# Changes to a minibinder against a VapC family toxin

The target was a VapC family toxin of a type II toxin-antitoxin system from Myxococcota.

Target sequence: MRIVLDAGALIALERRDKRLWSVLKLAATRRDDVLVPSTVVAQVWRGTRRQASLARALDQCVITGFDGMARDVGLLCGRTRTTDICDAHVALVATRSGDILYTGDPDDLEPLIAVCSGAAPVILPC

Starting binder sequence: MLDKLLREFERLVDAIERFQEQARAAGERPSRRRIRQARRLARRFQRLADRIESDAEFDRLIQ

Structure prediction before any mutation:
């Protein structure tokens, strides 16, 4: 199973949300892939000591690159009239590679996912 | 107890994976029916993850 995390999910991990940490521990036990778009890392990472738990979580994740998706992100932004390249990157990773998407704001991502040609993930709020 | 929860979790994961494989095979935008079904799967997943999270034996198992 492949689980995609957005910025809200990483913030929840940073604040030690028990539900999300239990899901990561289950994924590690099952050897499931946890995918984090590289743009999402940039949204959240600041290198502070308070982020030590987040650093441990990210070490267990697959960081999905932006470079190979940059034009597709631009096309999605144009079609949906958004300037949020990070949400568009999340939507593309989730529809192409995700079974589950954890997001802090499903209402922001659902319209982007709806115009993607891939499979809509099972969306879980955090 | 924990064994039952983990078996239930495995069955739910399999159901989600099958659901996603069917959506990928269709190749088109999801219907309203598929969106409602995805939301039902999400609620089940969240509830089951919460039950597993609260299990003390689980914490010992994955340390």
């Amino acid at each position: 199973m492949r689980i995609v995390l957005d910025a809200g999910a990483l913030i929840a991990l940073e604040r030690r949300d028990k539900r999300l940490w239990s899901v990561l521990k289950l994924a590690a036990t099952r050897r499931d892939d946890v995918l984090v778009p590289s743009t999402v890392v940039a949204q959240v990472w600041r290198g502070t000591r308070r982020q030590a738990s987040l650093a441990r979580a990210l070490d267990q994740c697959v960081i999905t690159g932006f470079d190979g998706m940059a034009r597709d992100v631009g096309l999605l932004c144009g079609r949906t009239r958004t300037t949020d390249i990070c949400d568009a990157h999340v939507a593309l990773v989730a529809t192409r590679s995700g079974d589950i998407l954890y997001t802090g704001d499903p209402d922001d991502l659902e319209p982007l996912i709806a115009v993607c040609s891939g499979a809509a993930p099972v969306i879980l709020p955090c | 107890m924990l064994d039952k929860l983990l078996r239930e979790f495995e069955r739910l994961v399999d159901a989600i994976e099958r659901f996603q494989e069917q959506a990928r095979a269709a190749g088109e935008r999801p219907s309203r029916r598929r969106i409602r079904q995805a939301r039902r799967l999400a609620r089940r997943f969240q509830r089951l993850a919460d039950r597993i999270e609260s299990d003390a034996e689980f914490d010992r198992l994955i340390q």

Binding was never measured; all structures and outcomes here are computed predictions.

## R29Q and E53K

As a result of R29Q and E53K, predicted affinity was neither gained nor lost, and the starting binder remained the template for further changes. In binder helix 2, Glu53 had rested against target Lys18 and Ser22. Lys53 traded Ser22 for target Arg19, bringing like charges together, while loop position 29 still only grazed target Ala114. Binder Gln46 gained hydrogen bonds and binder Arg39 lost a salt bridge, so gains and losses may have cancelled.

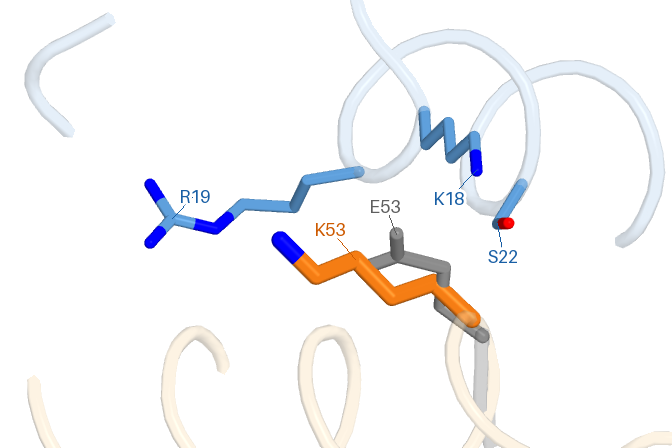
E53K is shown with the old side chain in gray, the new one in orange and target Lys18, Arg19 and Ser22 in blue. Only one of the repeated predictions is pictured each time, with dashes for its possible hydrogen bonds; the description keeps to bonds found in a majority of the models.

## V13S and I35A

Next to the template, the V13S and I35A mutant was predicted to bind better. In helix 1, Ser13 kept valine's contacts with target Met1 and Arg30, and neighbouring binder Asp14 gained a salt bridge to that arginine. A smaller, polar residue may suit this charged patch. Position 35 in helix 2 had no lasting target contact either way, but neither change was tested alone. Both were carried forward.

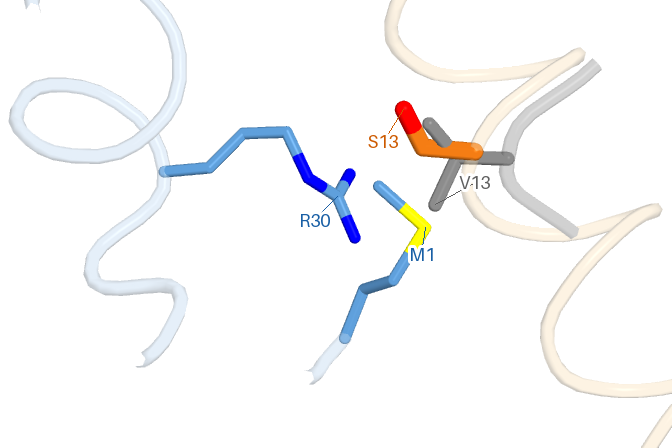
V13S is shown with target Met1 and Arg30.

## Q20F and D50E

Under Q20F and D50E, computed affinity went down sharply. Gln20 in helix 1 had hydrogen-bonded to the backbone of target Ala120. Phenylalanine spread over target Asp99, Ala119, Pro121 and Val122, but its ring could not make that bond. In helix 2, Glu50 preserved the salt bridge to target Arg19, making Q20F the likelier cause. Neither change was kept.

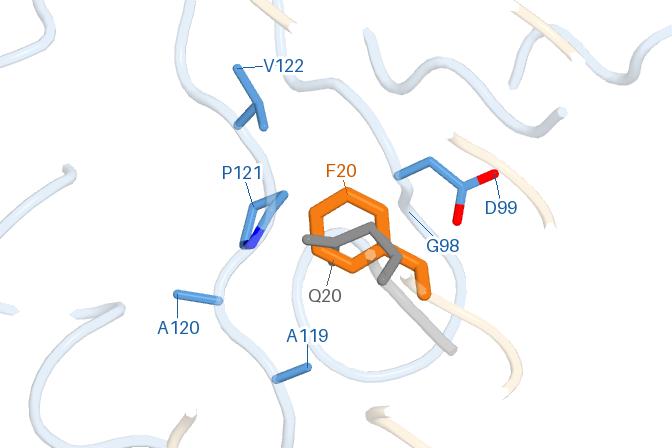
Q20F is shown with target Gly98, Asp99 and Ala119 through Val122.

## S13T and E53L

With S13T and E53L, modelled binding came out weaker than for the template, and both were dropped. Binder Thr13 added a hydrogen bond to target Arg30, while binder Glu17 lost its salt bridge to that residue. Binder Leu53 still met target Lys18 and Ser22, putting a sizeable hydrophobic group against polar neighbours. Either effect could have contributed.

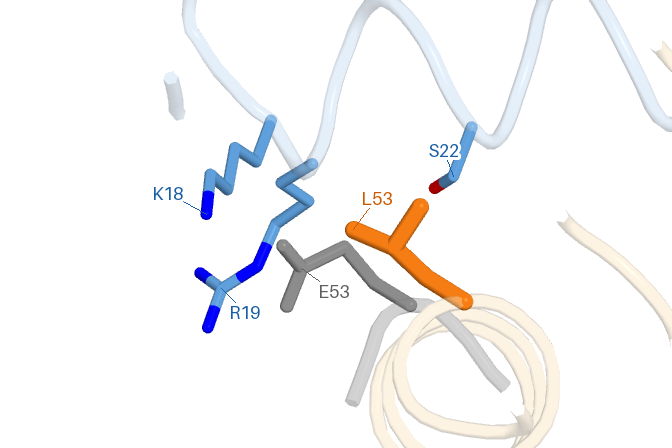
E53L is shown with target Lys18, Arg19 and Ser22.

## E17R and F45L

Relative to the template, E17R and F45L weakened the predicted association. In helix 1, Arg17 paired with target Asp99, but approached target Arg2 and gave up glutamate's bonds to target Arg30 and the Met1 backbone. In helix 2, Phe45 had reached target Met1, Ile100, Tyr102 and Leu124, whereas leucine reached only Leu124, probably underfilling this hydrophobic patch. Either loss might explain the result, and the template stood.

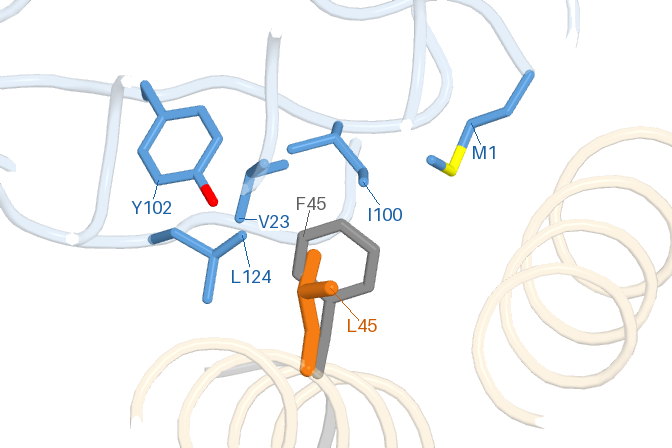
F45L is shown with target Met1, Val23, Ile100, Tyr102 and Leu124.

## A23Q and Q46F

As a result of A23Q and Q46F, much predicted affinity was lost, and the pair was discarded. In helix 1, Gln23 met target Ala119 more fully than alanine had and hydrogen-bonded to the target Ala120 backbone. In helix 2, Phe46 lay against target Arg19, as glutamine had. These contacts did not explain the drop.

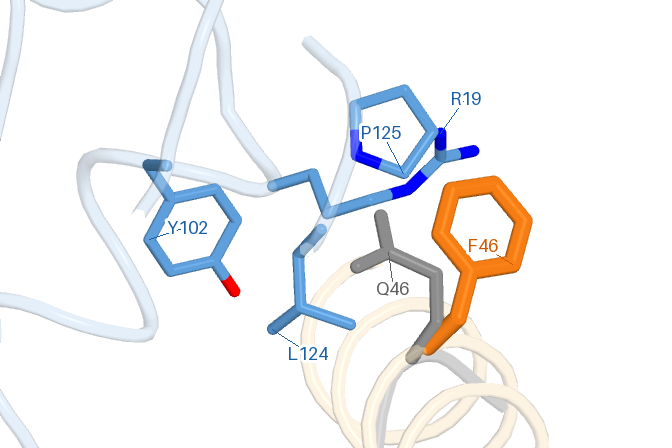
Q46F is shown with target Arg19, Tyr102, Leu124 and Pro125.

## F58W

Next to the template, the F58W mutant bound better in the prediction. In helix 3, Phe58 had sat against target Ser22 and Leu26. Tryptophan kept those contacts, extended to target Lys25 and hydrogen-bonded to Ser22, while binder Asp59 gained a salt bridge to target Lys18. The larger ring and its NH donor probably suited this partly polar face of the target helix. F58W joined the template.

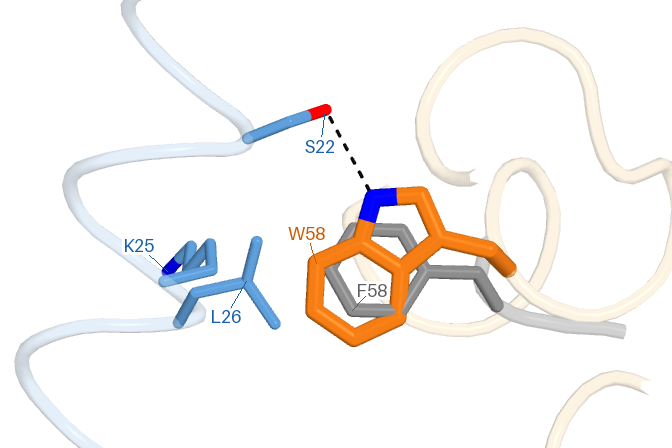
F58W is shown with target Ser22, Lys25 and Leu26.

## A42Y

Under A42Y, expected affinity went down. In helix 2, Ala42 had touched target Leu124; tyrosine also reached target Tyr102 and Pro125 and hydrogen-bonded to the latter's backbone. However, the binder shifted, and its Glu10 lost the salt bridge to target Arg30. Making room for the ring apparently cost more than the new contacts returned, and alanine was retained.

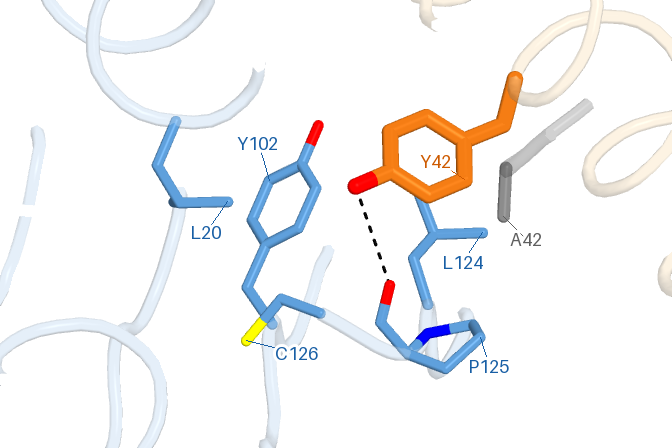
A42Y is shown with target Tyr102, Leu124 and Pro125, the old binder overlaid on the new pose.

## E10Q and S13P

With E10Q and S13P, predicted binding came out far weaker than for the template. Binder Glu10 and Ser13 had both engaged target Arg30, but the mutant could not be placed reliably on the target. Proline lacks the backbone NH that a helix relies on and may have disrupted helix 1, although this mutant alone could not separate that from the lost charge. Neither change was kept.

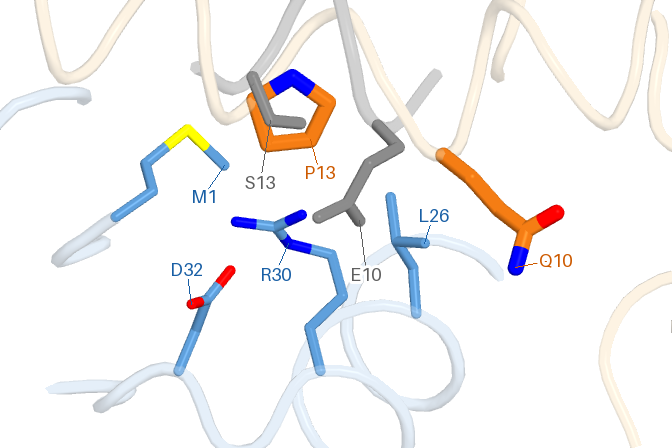
S13P and E10Q are shown with target Met1, Leu26, Arg30 and Asp32.

## A23V and E53A

Relative to the template, A23V and E53A greatly strengthened the modelled association. Binder Val23 settled against target Ala119, which alanine had only brushed, and binder Ala53 kept contact with target Lys18 but not Ser22. Binder Gln46 gained contact with target Tyr102 and a hydrogen bond to the Pro125 backbone, while binder Phe45 exchanged target Met1 for target Val23. Added nonpolar contact in helix 1 and less bulk in helix 2 may together have seated the binder better. Both changes entered the template.

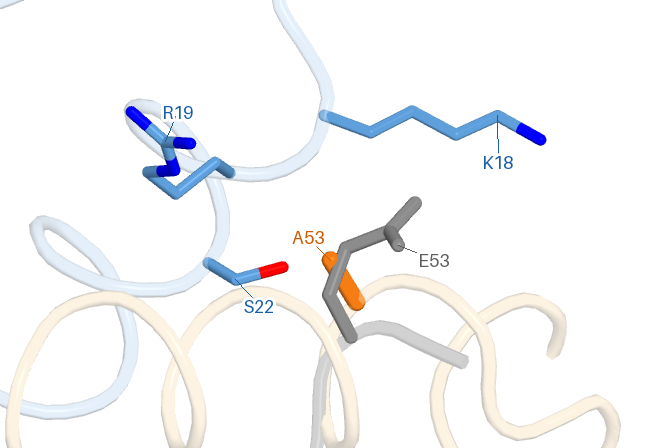
E53A is shown with target Lys18, Arg19 and Ser22.

## F9Y and E28G

F9Y and E28G brought neither a gain nor a loss in computed affinity, and were not adopted. In helix 1, Tyr9 kept phenylalanine's contact with target Leu26 but not with Arg30. In the binder loop, Glu28 had made no lasting contact, and glycine only skimmed target Gly118. The added hydroxyl seemed to offer nothing.

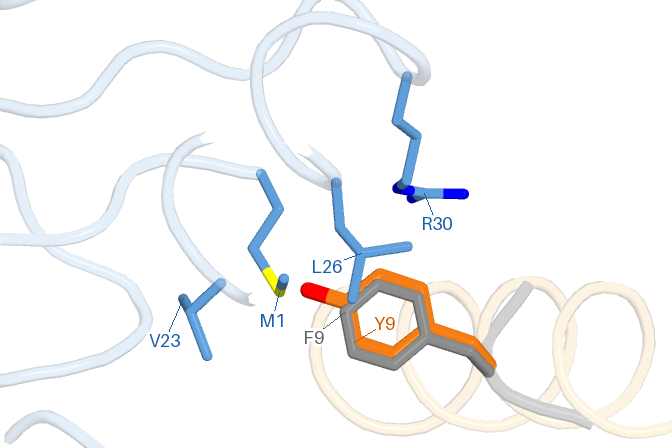
F9Y is shown with target Met1, Val23, Leu26 and Arg30.

## E28G

Next to the template, the E28G mutant was predicted to bind about equally well. Unlike glutamate, binder Gly28 formed a backbone-to-backbone hydrogen bond with target Ala120. Greater loop flexibility may have offset any benefit, and the template was unchanged.

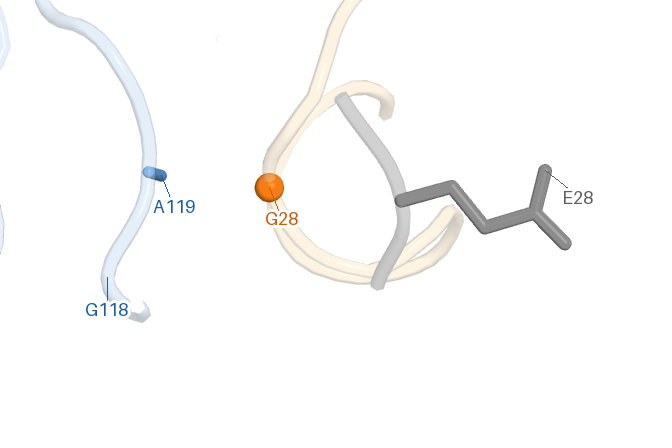
E28G is shown with target Gly118 and Ala119, the old binder overlaid on the new pose.

## E10Q

Under E10Q, predicted affinity held steady. Binder Gln10 stayed against target Arg30, with a hydrogen bond replacing the salt bridge. The charge thus appeared dispensable, which pointed to proline as the problem in the earlier E10Q and S13P mutant, although the template had since changed. Glu10 was retained.

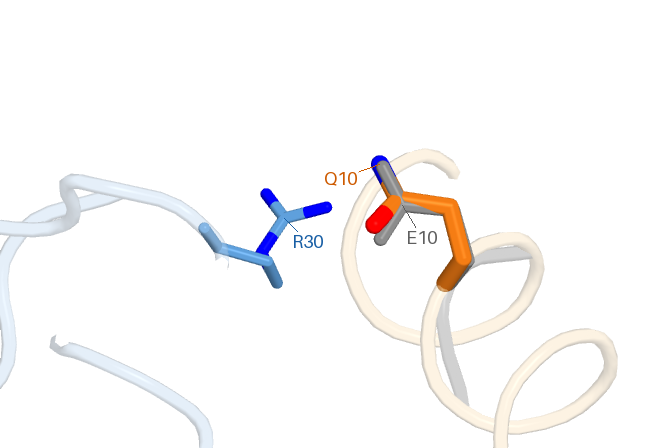
E10Q is shown with target Arg30.

## E10Q and E28G

With E10Q and E28G, modelled binding came out about equal to the template's. Binder Gln10 again hydrogen-bonded to target Arg30 in place of the salt bridge, while binder Gly28 only brushed target Gly118 and Ala119. These individually neutral changes stayed neutral together and were left out.

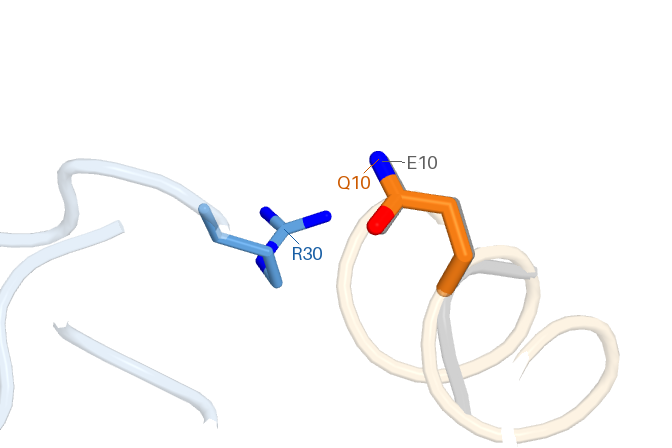
E10Q is shown beside target Arg30.

## E17D and A38N

Relative to the template, E17D and A38N weakened the computed association. Binder Asp17 kept the salt bridge to target Arg30 but lost the hydrogen bond to the target Met1 backbone, presumably for lack of reach. In helix 2, Asn38 pressed on target Val122, which alanine had hardly met, and binder Phe19 lost its contact there. Either could have mattered, and both changes were dropped.

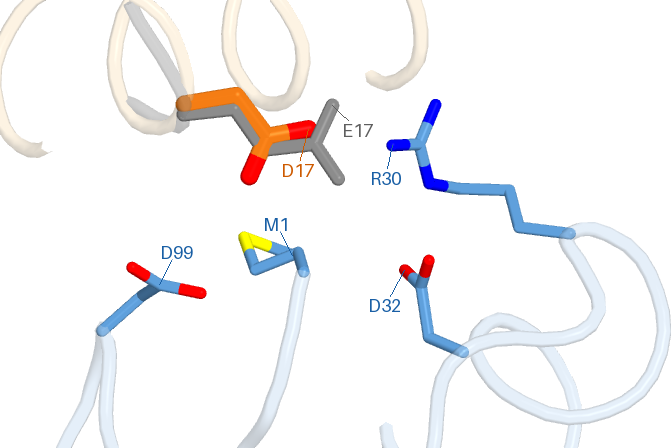
E17D is shown with target Met1, Arg30, Asp32 and Asp99.

## F19Y and Q46N

As a result of F19Y and Q46N, predicted affinity was neither gained nor lost. In helix 1, Tyr19 covered target Val122 as phenylalanine had. Binder Asn46 made less nonpolar contact than glutamine but preserved the hydrogen bonds to target Tyr102 and the Pro125 backbone, suggesting that the amide mattered more than its length. The template stood.

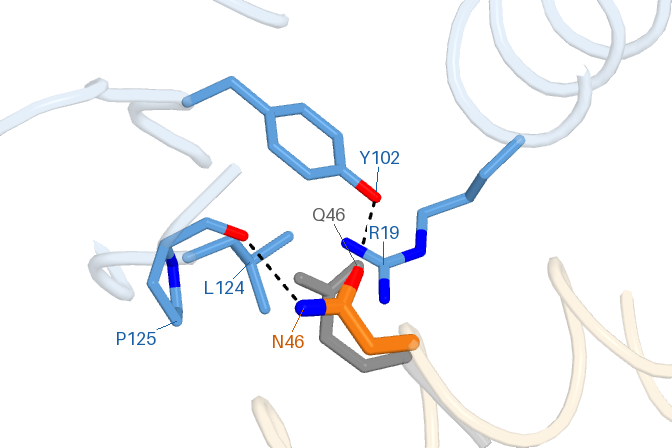
Q46N is shown with target Arg19, Tyr102, Leu124 and Pro125.

## F19H

Next to the template, the F19H mutant was expected to bind about equally well. The smaller, more polar binder His19 largely gave up phenylalanine's contact with target Val122, so that contact probably contributed little. The change was not kept.

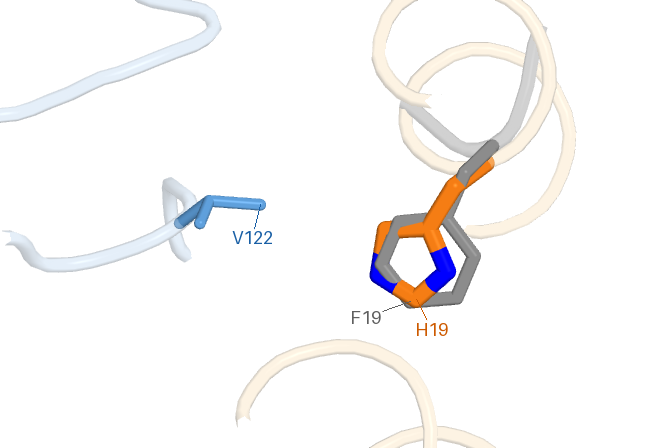
F19H is shown with target Val122.

## V13S, A23V, I35A, E53A and F58W together

The best design carried these five changes. It was predicted to bind far better than the starting binder, with a confidently modelled interface.

Final binder sequence: MLDKLLREFERLSDAIERFQEQVRAAGERPSRRRARQARRLARRFQRLADRIASDAEWDRLIQ

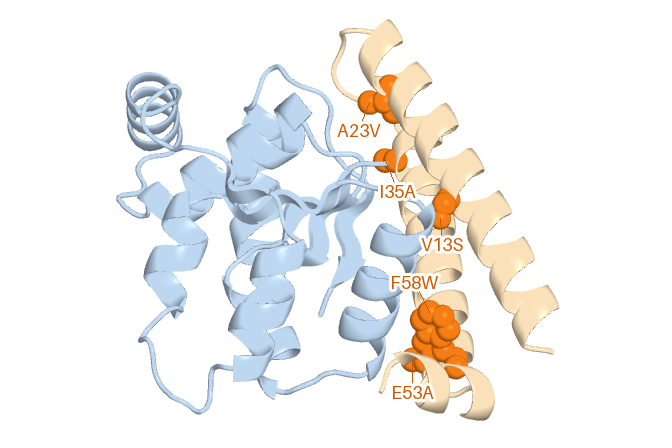
The final complex is shown with the target in pale blue, the binder in pale orange and the side chains changed from the start as orange spheres.

## What the predictions favored

The predictions favored large aromatics at two binder positions: Phe45 on target Val23, Ile100, Tyr102 and Leu124, and Trp58 on target Ser22, Lys25 and Leu26. Only F58W improved predicted binding as a lone change; most other preferences were inferred from pairs.

Around target Met1 and Arg30, they favored a small serine at binder position 13 and a glutamate at 17, long enough to reach the target backbone. Binder positions 20 and 46 appeared to need amides, which bonded to the target backbone at Ala120 and Pro125 respectively. Valine at binder position 23 with alanine at 53 gave the largest predicted gain. Binder Asp14, Asp50 and Asp59 complemented target Arg30, Arg19 and Lys18, while binder positions 9, 10, 19 and 28 tolerated the replacements tried.

The predictions argued against proline at binder position 13, tyrosine at 42, phenylalanine at 20 or 46, leucine at 45, and shortening or reversing the charge of Glu17. Extra contact did not pay when it came with a shifted binder or the loss of Gln20's hydrogen bond to the target backbone.